# Editing a minibinder against a DUF5666 protein

The starting design is a 69-residue minibinder that lays two helices against a DUF5666 domain-containing protein.

Target sequence: MKNRRVFLGTVLSLAGVCLLSDVRIADAKGGGTVTEISLSPVGGARGKGKAKYKVAGSERELQIEAELGRSLRGVSVQFLVNSNVVATLTTDAFGKVGFSANTKEGANVPNISPGTVVQVKRTGGAVLLQGTF

Starting design: SAEARLAQLMFDSNQFFERLKAAGAGPETREEFKRFSRRVNAEMDALETDEERVREFEREFAELKRRLQ

Folding the sequences together gives this model.
């Protein structure tokens, strides 16, 4: 199965709870898969982001990007996977920040499966963006 | 839980590896650490772990840090 959509168990939403994770799956180079999700604002936050997860044989790669706006330039943020911190980073002058880890390069990469939640939060503060694989 | 401890270990391991690279660690030192990292990744791939197994990895990581710094 080369291209497919993965829907989380609850797809329908009612007021304030309709969060459909737009999951895109594509073949990865080398015969694996790449899954991509969008990270959407929560709690009145602004911004957007995405997370990509690649699996090809024993290779696993996780990429997370966020654009939080200029009001959050130069601040410390954290990327979380299922509530576990995977990176602590500082946003640039435009409030942008990115993270990448690949097992082939010696990094440890968490296992990503359907239902895995990715969050971007201010260090010591609120969750700003969220998406679900 | 075992899963939470393993997640913390993975974060700490990645931070240490970045420090090794920033300090100019050579290929042999980096490869030794990568061998440890591959074993941690395999534990995650198996999706079967317990606290005793994770504590063994934590002890090994501590020893590796002392040797490679």
């Amino acid at each position: 199965m080369k291209n497919r959509r993965v829907f989380l168990g609850t797809v329908l939403s009612l007021a304030g709870v309709c969060l459909l994770s737009d999951v895109r799956i594509a073949d990865a180079k080398g015969g694996g898969t790449v899954t991509e999700i969008s990270l959407s604002p929560v709690g009145g936050a602004r911004g957007k982001g995405k997370a990509k997860y690649k699996v090809a044989g024993s290779e696993r790669e996780l990429q997370i990007e966020a654009e939080l706006g200029r009001s959050l330039r130069g601040v410390s943020v954290q990327f979380l996977v299922n509530s576990n911190v995977v990176a602590t980073l500082t946003t640039d002058a435009f409030g942008k920040v990115g993270f990448s880890a690949n097992t082939k390069e010696g990094a440890n990469v968490p296992n990503i499966s359907p239902g895995t939640v990715v969050q971007v939060k201010r260090t010591g503060g609120a969750v700003l963006l969220q998406g679900t694989f | 839980s075992a899963e939470a401890r393993l997640a913390q270990l993975m974060f700490d391991s990645n931070q240490f590896f970045e420090r090794l690279k920033a300090a100019g660690a050579g290929p042999e030192t980096r490869e030794e650490f990568k061998r440890f990292s591959r074993r941690v990744n395999a534990e995650m791939d198996a999706l079967e772990t317990d606290e005793e197994r994770v504590r063994e990895f934590e002890r090994e990581f501590a020893e590796l840090k002392r040797r490679l710094q």

Both binder helices meet a target loop running from Gly106 to Asn111. Helix 1 also rests on the target strand from Asn84 to Ala87, while helix 2 reaches the target's Arg60. Every structure and outcome here is computed, and none is measured in an experiment. Each trial makes one edit to the current lead, the best design up to that point.

## Trial 1: Phe17Trp

Binder Phe17, in helix 1, rests against target Gly106. What does a tryptophan here do to binding?

It impairs predicted binding. Trp17 keeps the Gly106 contact and hydrogen-bonds to the backbone of target Glu105, but binder Phe11 leaves target Val85 and Ala87. The larger ring may shift helix 1 along the strand.

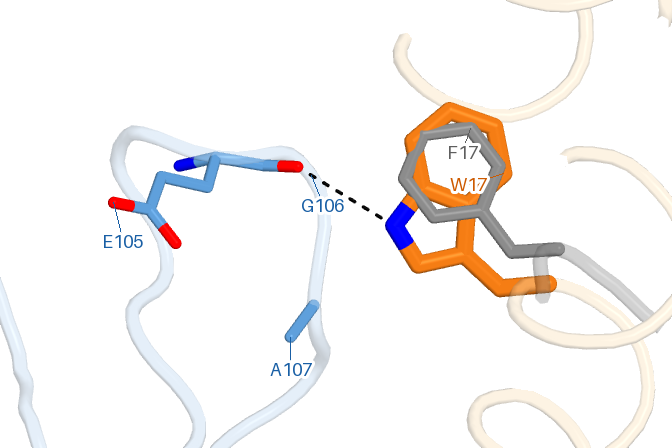
Phe17Trp, with the old side chain in gray, the new one in orange, and target Glu105, Gly106 and Ala107 in blue. Each close-up shows one of several predicted models, with close polar atoms joined by dashes; the text counts only contacts that most of the models share.

## Trial 2: Phe17Tyr

Tyrosine adds only a hydroxyl to the binder ring lying against target Gly106. Which way does affinity move?

Downward, the prediction says. Tyr17 only grazes Gly106, and binder Phe11 loses target Ala87. As with tryptophan, enlarging this side chain seems to disturb the seating of the helix, so Phe17 stays.

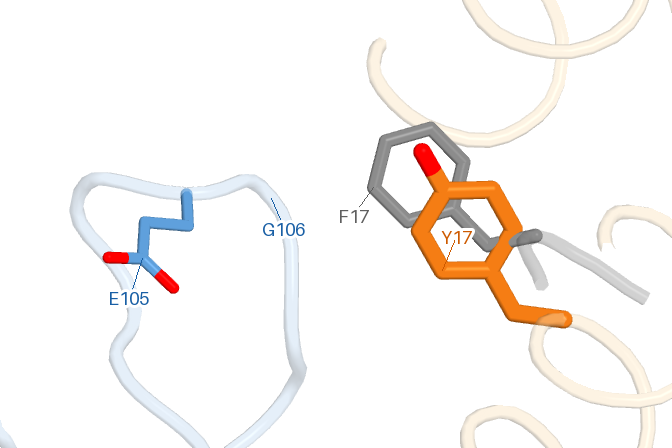
Phe17Tyr beside target Glu105 and Gly106.

## Trial 3: Ser13Asp

Binder Ser13, in helix 1, hydrogen-bonds to target Asn108. Would you expect an aspartate to loosen the binder's hold?

Yes, the predicted hold loosens greatly, and no reliable bound arrangement emerges. Aspartate is larger, charged and normally unable to donate a hydrogen bond, so it probably cannot stand in for the hydroxyl.

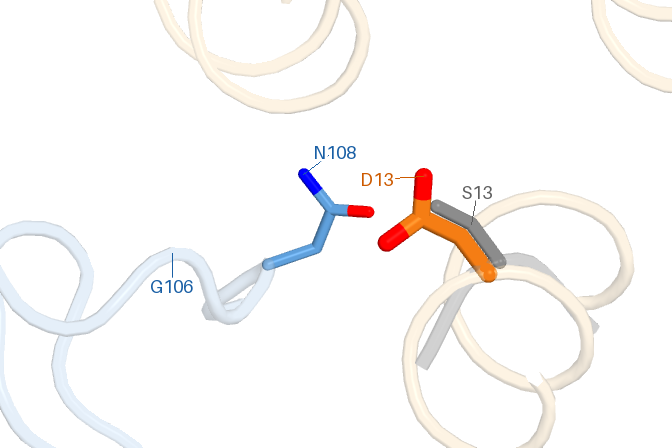
Ser13Asp with target Gly106 and Asn108.

## Trial 4: Ala7Phe

Binder Ala7, early in helix 1, touches target Asn84. How does a phenylalanine here compare with the current lead?

It is predicted to fall far short. The binder cannot be placed with confidence, so there are no new contacts to read. The ring may need more room than the strand leaves.

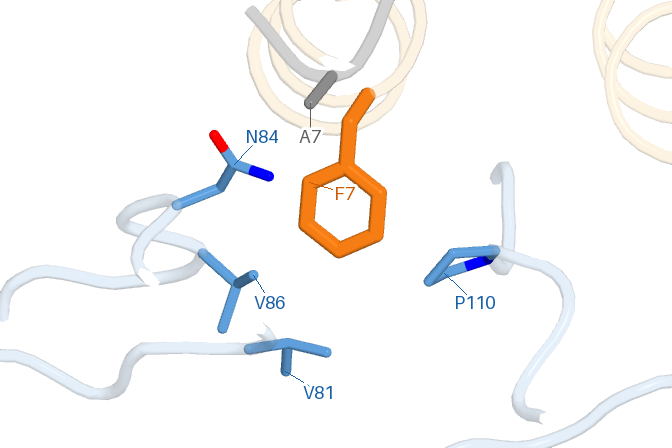
Ala7Phe with target Val81, Asn84, Val86 and Pro110.

## Trial 5: Phe11Leu

Binder Phe11, in helix 1, lies across target Val85, Val86 and Ala87. Would a leucine disrupt binding?

Yes, modelled binding is badly disrupted, and the binder's position becomes uncertain. Hydrophobicity alone appears insufficient: a broad, flat ring probably covers this strand in a way leucine cannot.

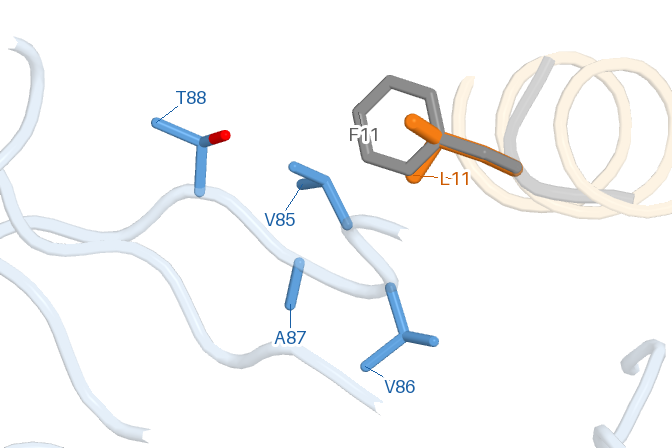
Phe11Leu with target Val85, Val86, Ala87 and Thr88.

## Trial 6: Asp45Glu

Binder Asp45, in helix 2, forms a salt bridge with target Arg60. What does lengthening it to glutamate do?

It greatly improves predicted binding. Glu45 keeps the salt bridge and also lies against Arg60. Nearby, binder Met44 gives up target Pro110, while its backbone gains a hydrogen bond to target Asn111. The extra methylene probably lets the charges pair more comfortably. Asp45Glu is carried forward in the current lead.

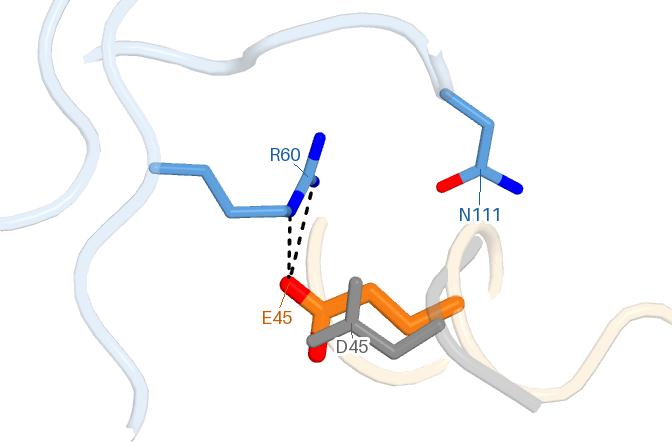
Asp45Glu beside target Arg60 and Asn111.

## Trial 7: Ser37Asp

Binder Ser37, in helix 2, hydrogen-bonds to target Asn108 and to the backbone of target Gly106. In which direction does an aspartate shift affinity?

Expected affinity drops steeply, and no dependable complex is found. A small hydroxyl seems to fit closely against the loop, where a carboxylate could crowd its neighbours and bury an unpaired charge.

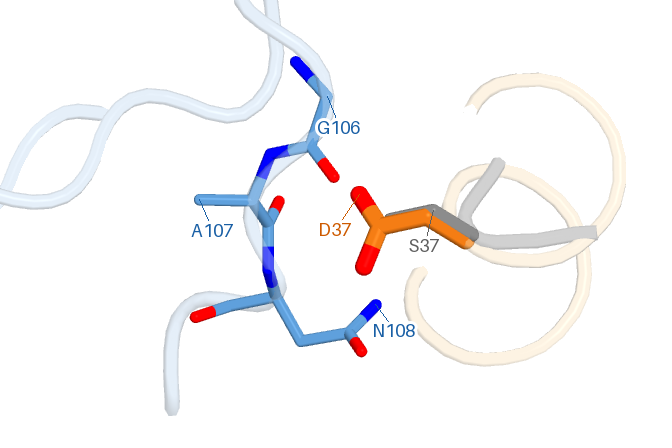
Ser37Asp laid onto the earlier design's pose, with target Gly106, Ala107 and Asn108.

## Trial 8: Leu47Asn

Binder Leu47, in the loop after helix 2, just brushes target Asn111. Should an asparagine weaken the grip?

Yes, the computed grip is far weaker. Asn47 finds no lasting partner on the target, and distant binder Phe11 trades target Val85 and Ala87 for Val81, Asn84 and Pro110. The faint local contact does not explain so large a loss; perhaps leucine helps hold the binder's own shape.

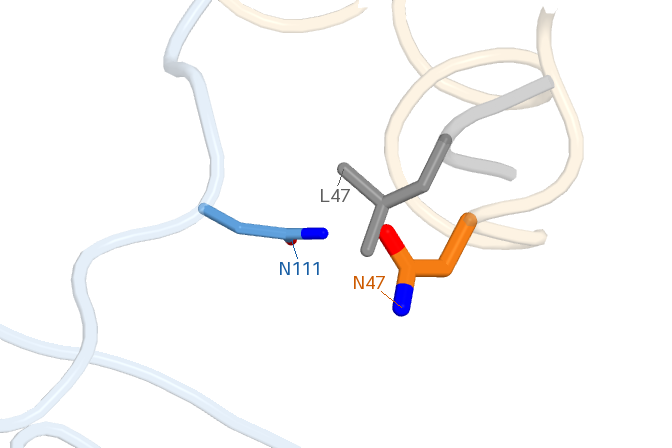
Leu47Asn with target Asn111.

## Trial 9: Asn14Phe

Binder Asn14, in helix 1, nestles against target Ala107 and Asn108 and hydrogen-bonds to the latter's backbone. How does a phenylalanine measure up to the current lead?

It does far worse in the prediction, with no trustworthy placement on the target. The ring cannot make the amide's hydrogen bond and is probably too bulky beside the loop.

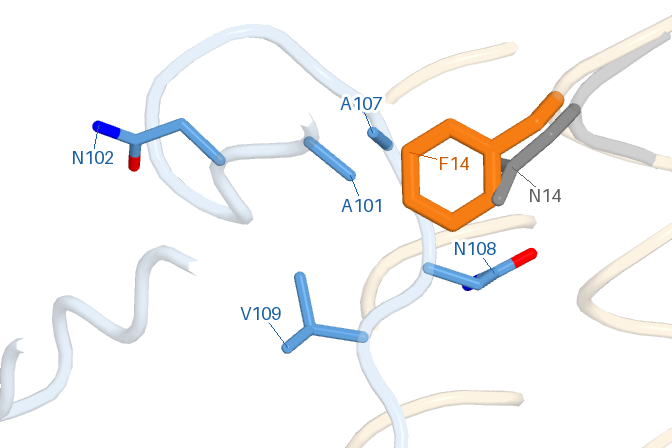
Asn14Phe laid onto the earlier design's pose, with target Ala101, Asn102, Ala107, Asn108 and Val109.

## Trial 10: Asn41Ala

Binder Asn41, in helix 2, touches target Thr103 and hydrogen-bonds to target Asn108 and the backbone of Ala107 and Val109. Would trimming it to alanine upset binding?

Yes, predicted binding suffers severely, and the bound arrangement is left in doubt. A methyl group cannot supply those hydrogen bonds, which likely fasten helix 2 to the loop.

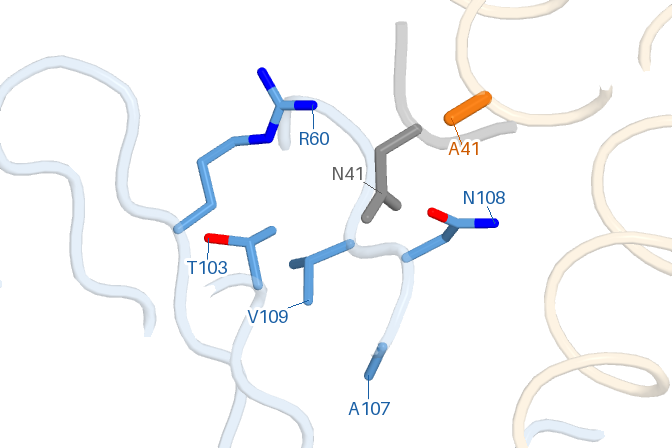
Asn41Ala with target Arg60, Thr103, Ala107, Asn108 and Val109.

## Trial 11: Val40Ile

Binder Val40, in helix 2, sits against target Asn108. What does isoleucine's extra carbon mean for binding?

It sharply impairs modelled binding. Ile40 only skims Asn108, the backbone of binder Ser37 loses its hydrogen bond to that residue, and binder Asn41 leaves target Thr103 while gaining a bond to Arg60. The added bulk may distort the fit around the loop.

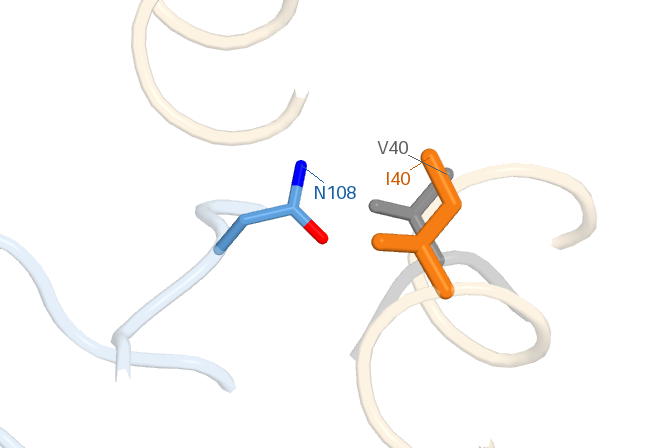
Val40Ile beside target Asn108.

## Trial 12: Val40Glu

Now glutamate replaces the same binder valine against target Asn108. Does affinity rise, fall or hold steady?

It is predicted to fall a long way. Glu40 touches Asn108 and hydrogen-bonds to it, but binder Ser13 and the backbone of binder Ser37 lose their bonds to that residue. Again a longer side chain seems to unsettle the existing network, and new contacts do not repay the cost.

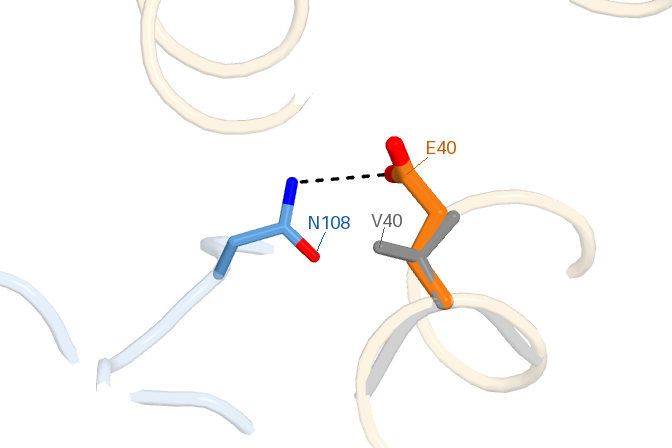
Val40Glu beside target Asn108.

## Trial 13: Ser37Val

Binder Ser37 still hydrogen-bonds to target Asn108 and the Gly106 backbone. Would you expect a valine to slacken the hold?

Yes, the modelled hold is much looser, and the binder has no clear resting place. Valine is branched and lacks the hydroxyl. Taken with the aspartate result, this suggests that the position needs both small size and a hydrogen-bond donor.

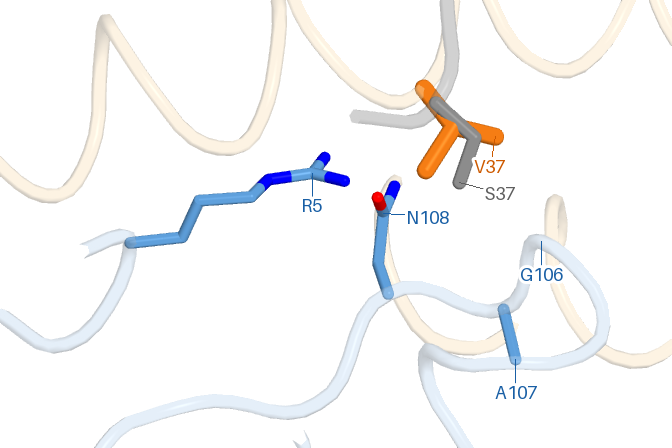
Ser37Val with target Arg5, Gly106, Ala107 and Asn108.

## Trial 14: Glu45Thr

Binder Glu45 lies against target Arg60 and pairs with its charge. How does a threonine fare against the current lead?

It is predicted to underperform. Thr45 touches target Arg60 and Asn111, but the salt bridge is gone, as is the backbone hydrogen bond from binder Met44 to Asn111. Glutamate's advantage probably comes from combining reach with charge, and it stays.

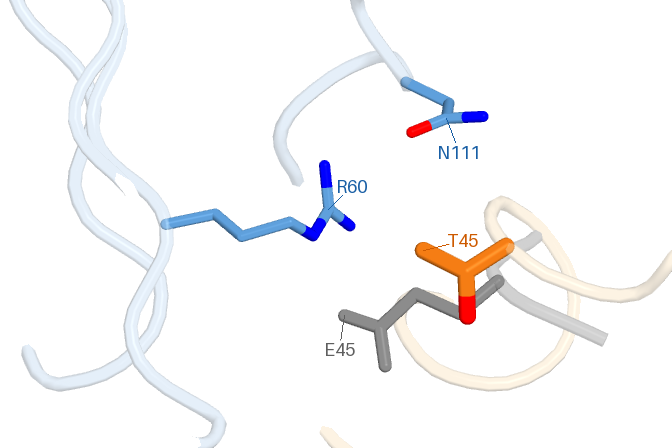
Glu45Thr beside target Arg60 and Asn111.

## Trial 15: Phe11Asn

Binder Phe11 covers the target strand at Val85, Val86 and Ala87. Would an asparagine disturb binding?

Yes, computed binding is far poorer, with no convincing bound structure. A small polar amide offers little to this nonpolar stretch. Together with leucine, it points to a need for the ring's broad surface.

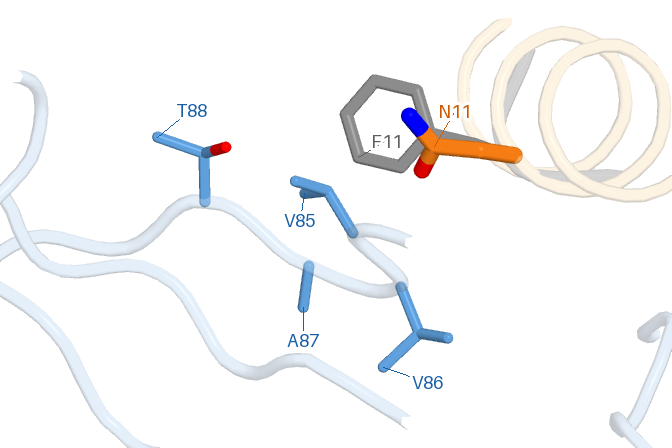
Phe11Asn with target Val85, Val86, Ala87 and Thr88.

## Trial 16: Asn14Gln

Binder Asn14 touches target Ala107 and Asn108, bonding to the Asn108 backbone. Glutamine carries the same amide one carbon farther out. What happens to binding?

It is heavily impaired in the prediction, and the binder's placement is unresolved. The longer side chain probably overshoots its backbone partner. With phenylalanine also faring poorly, both length and chemistry seem to matter here.

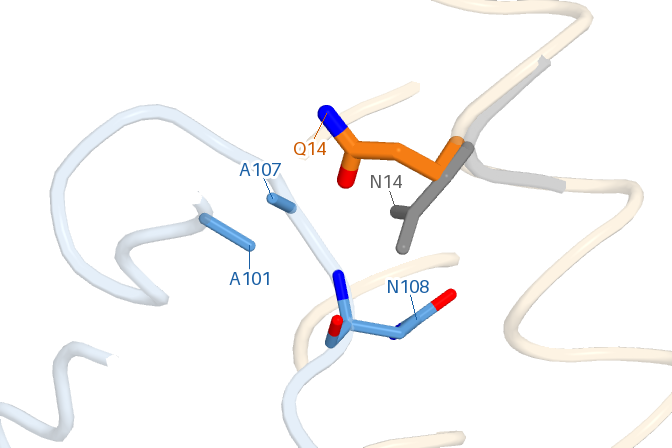
Asn14Gln laid onto the earlier design's pose, with target Ala101, Ala107 and Asn108.

## Trial 17: Met44Val

Binder Met44, in helix 2, leans on target Asn111 and hydrogen-bonds to it through its own backbone. Which way does a valine move affinity?

Upward, by prediction. Val44 touches both target Pro110 and Asn111, though the backbone hydrogen bond goes. Binder Leu47 settles against Asn111, while binder Met10 loses target Val109. A compact nonpolar side chain may fit this end of the loop better than flexible methionine. Met44Val is kept.

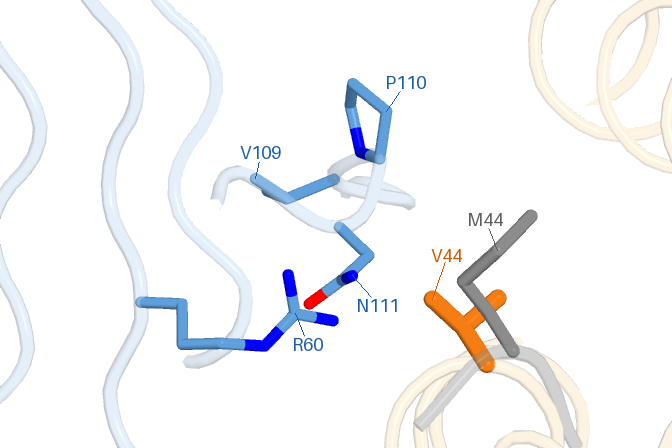
Met44Val with target Arg60, Val109, Pro110 and Asn111.

## The resulting design: Met44Val + Asp45Glu

The best design overall carries Met44Val + Asp45Glu. It is predicted to bind far better than the starting design, and its interface is modelled with confidence.

Final sequence: SAEARLAQLMFDSNQFFERLKAAGAGPETREEFKRFSRRVNAEVEALETDEERVREFEREFAELKRRLQ

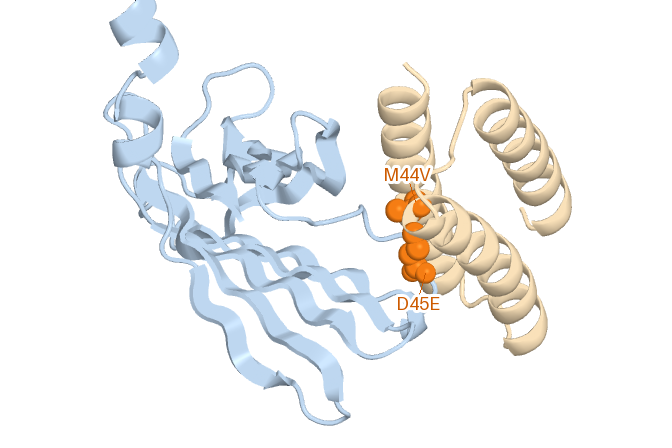
The whole final complex, with the target in pale blue, the binder in pale orange, and the side chains of Met44Val + Asp45Glu as orange spheres.

## What does this target want from a binder?

The predictions favor short polar side chains around the target loop, centred on Asn108. Binder Ser13, Asn14, Ser37 and Asn41 supply the hydrogen bonds, several of them to the target's backbone, and every replacement tried at these positions is strongly disfavored.

Around that core, they favor binder Phe11 across the target strand, a small residue at binder position 7, phenylalanine rather than a larger aromatic at 17, compact valines at 40 and 44, and leucine at 47. Opposite target Arg60, they prefer glutamate at binder position 45 to the shorter aspartate or the neutral threonine.

They argue against adding bulk or negative charge near target Asn108, removing the side chains that hydrogen-bond to the loop, or giving up the ring on the strand. Even a conservative swap deserves care: one extra carbon greatly helps predicted binding at binder position 45 and greatly harms it at 14 and 40.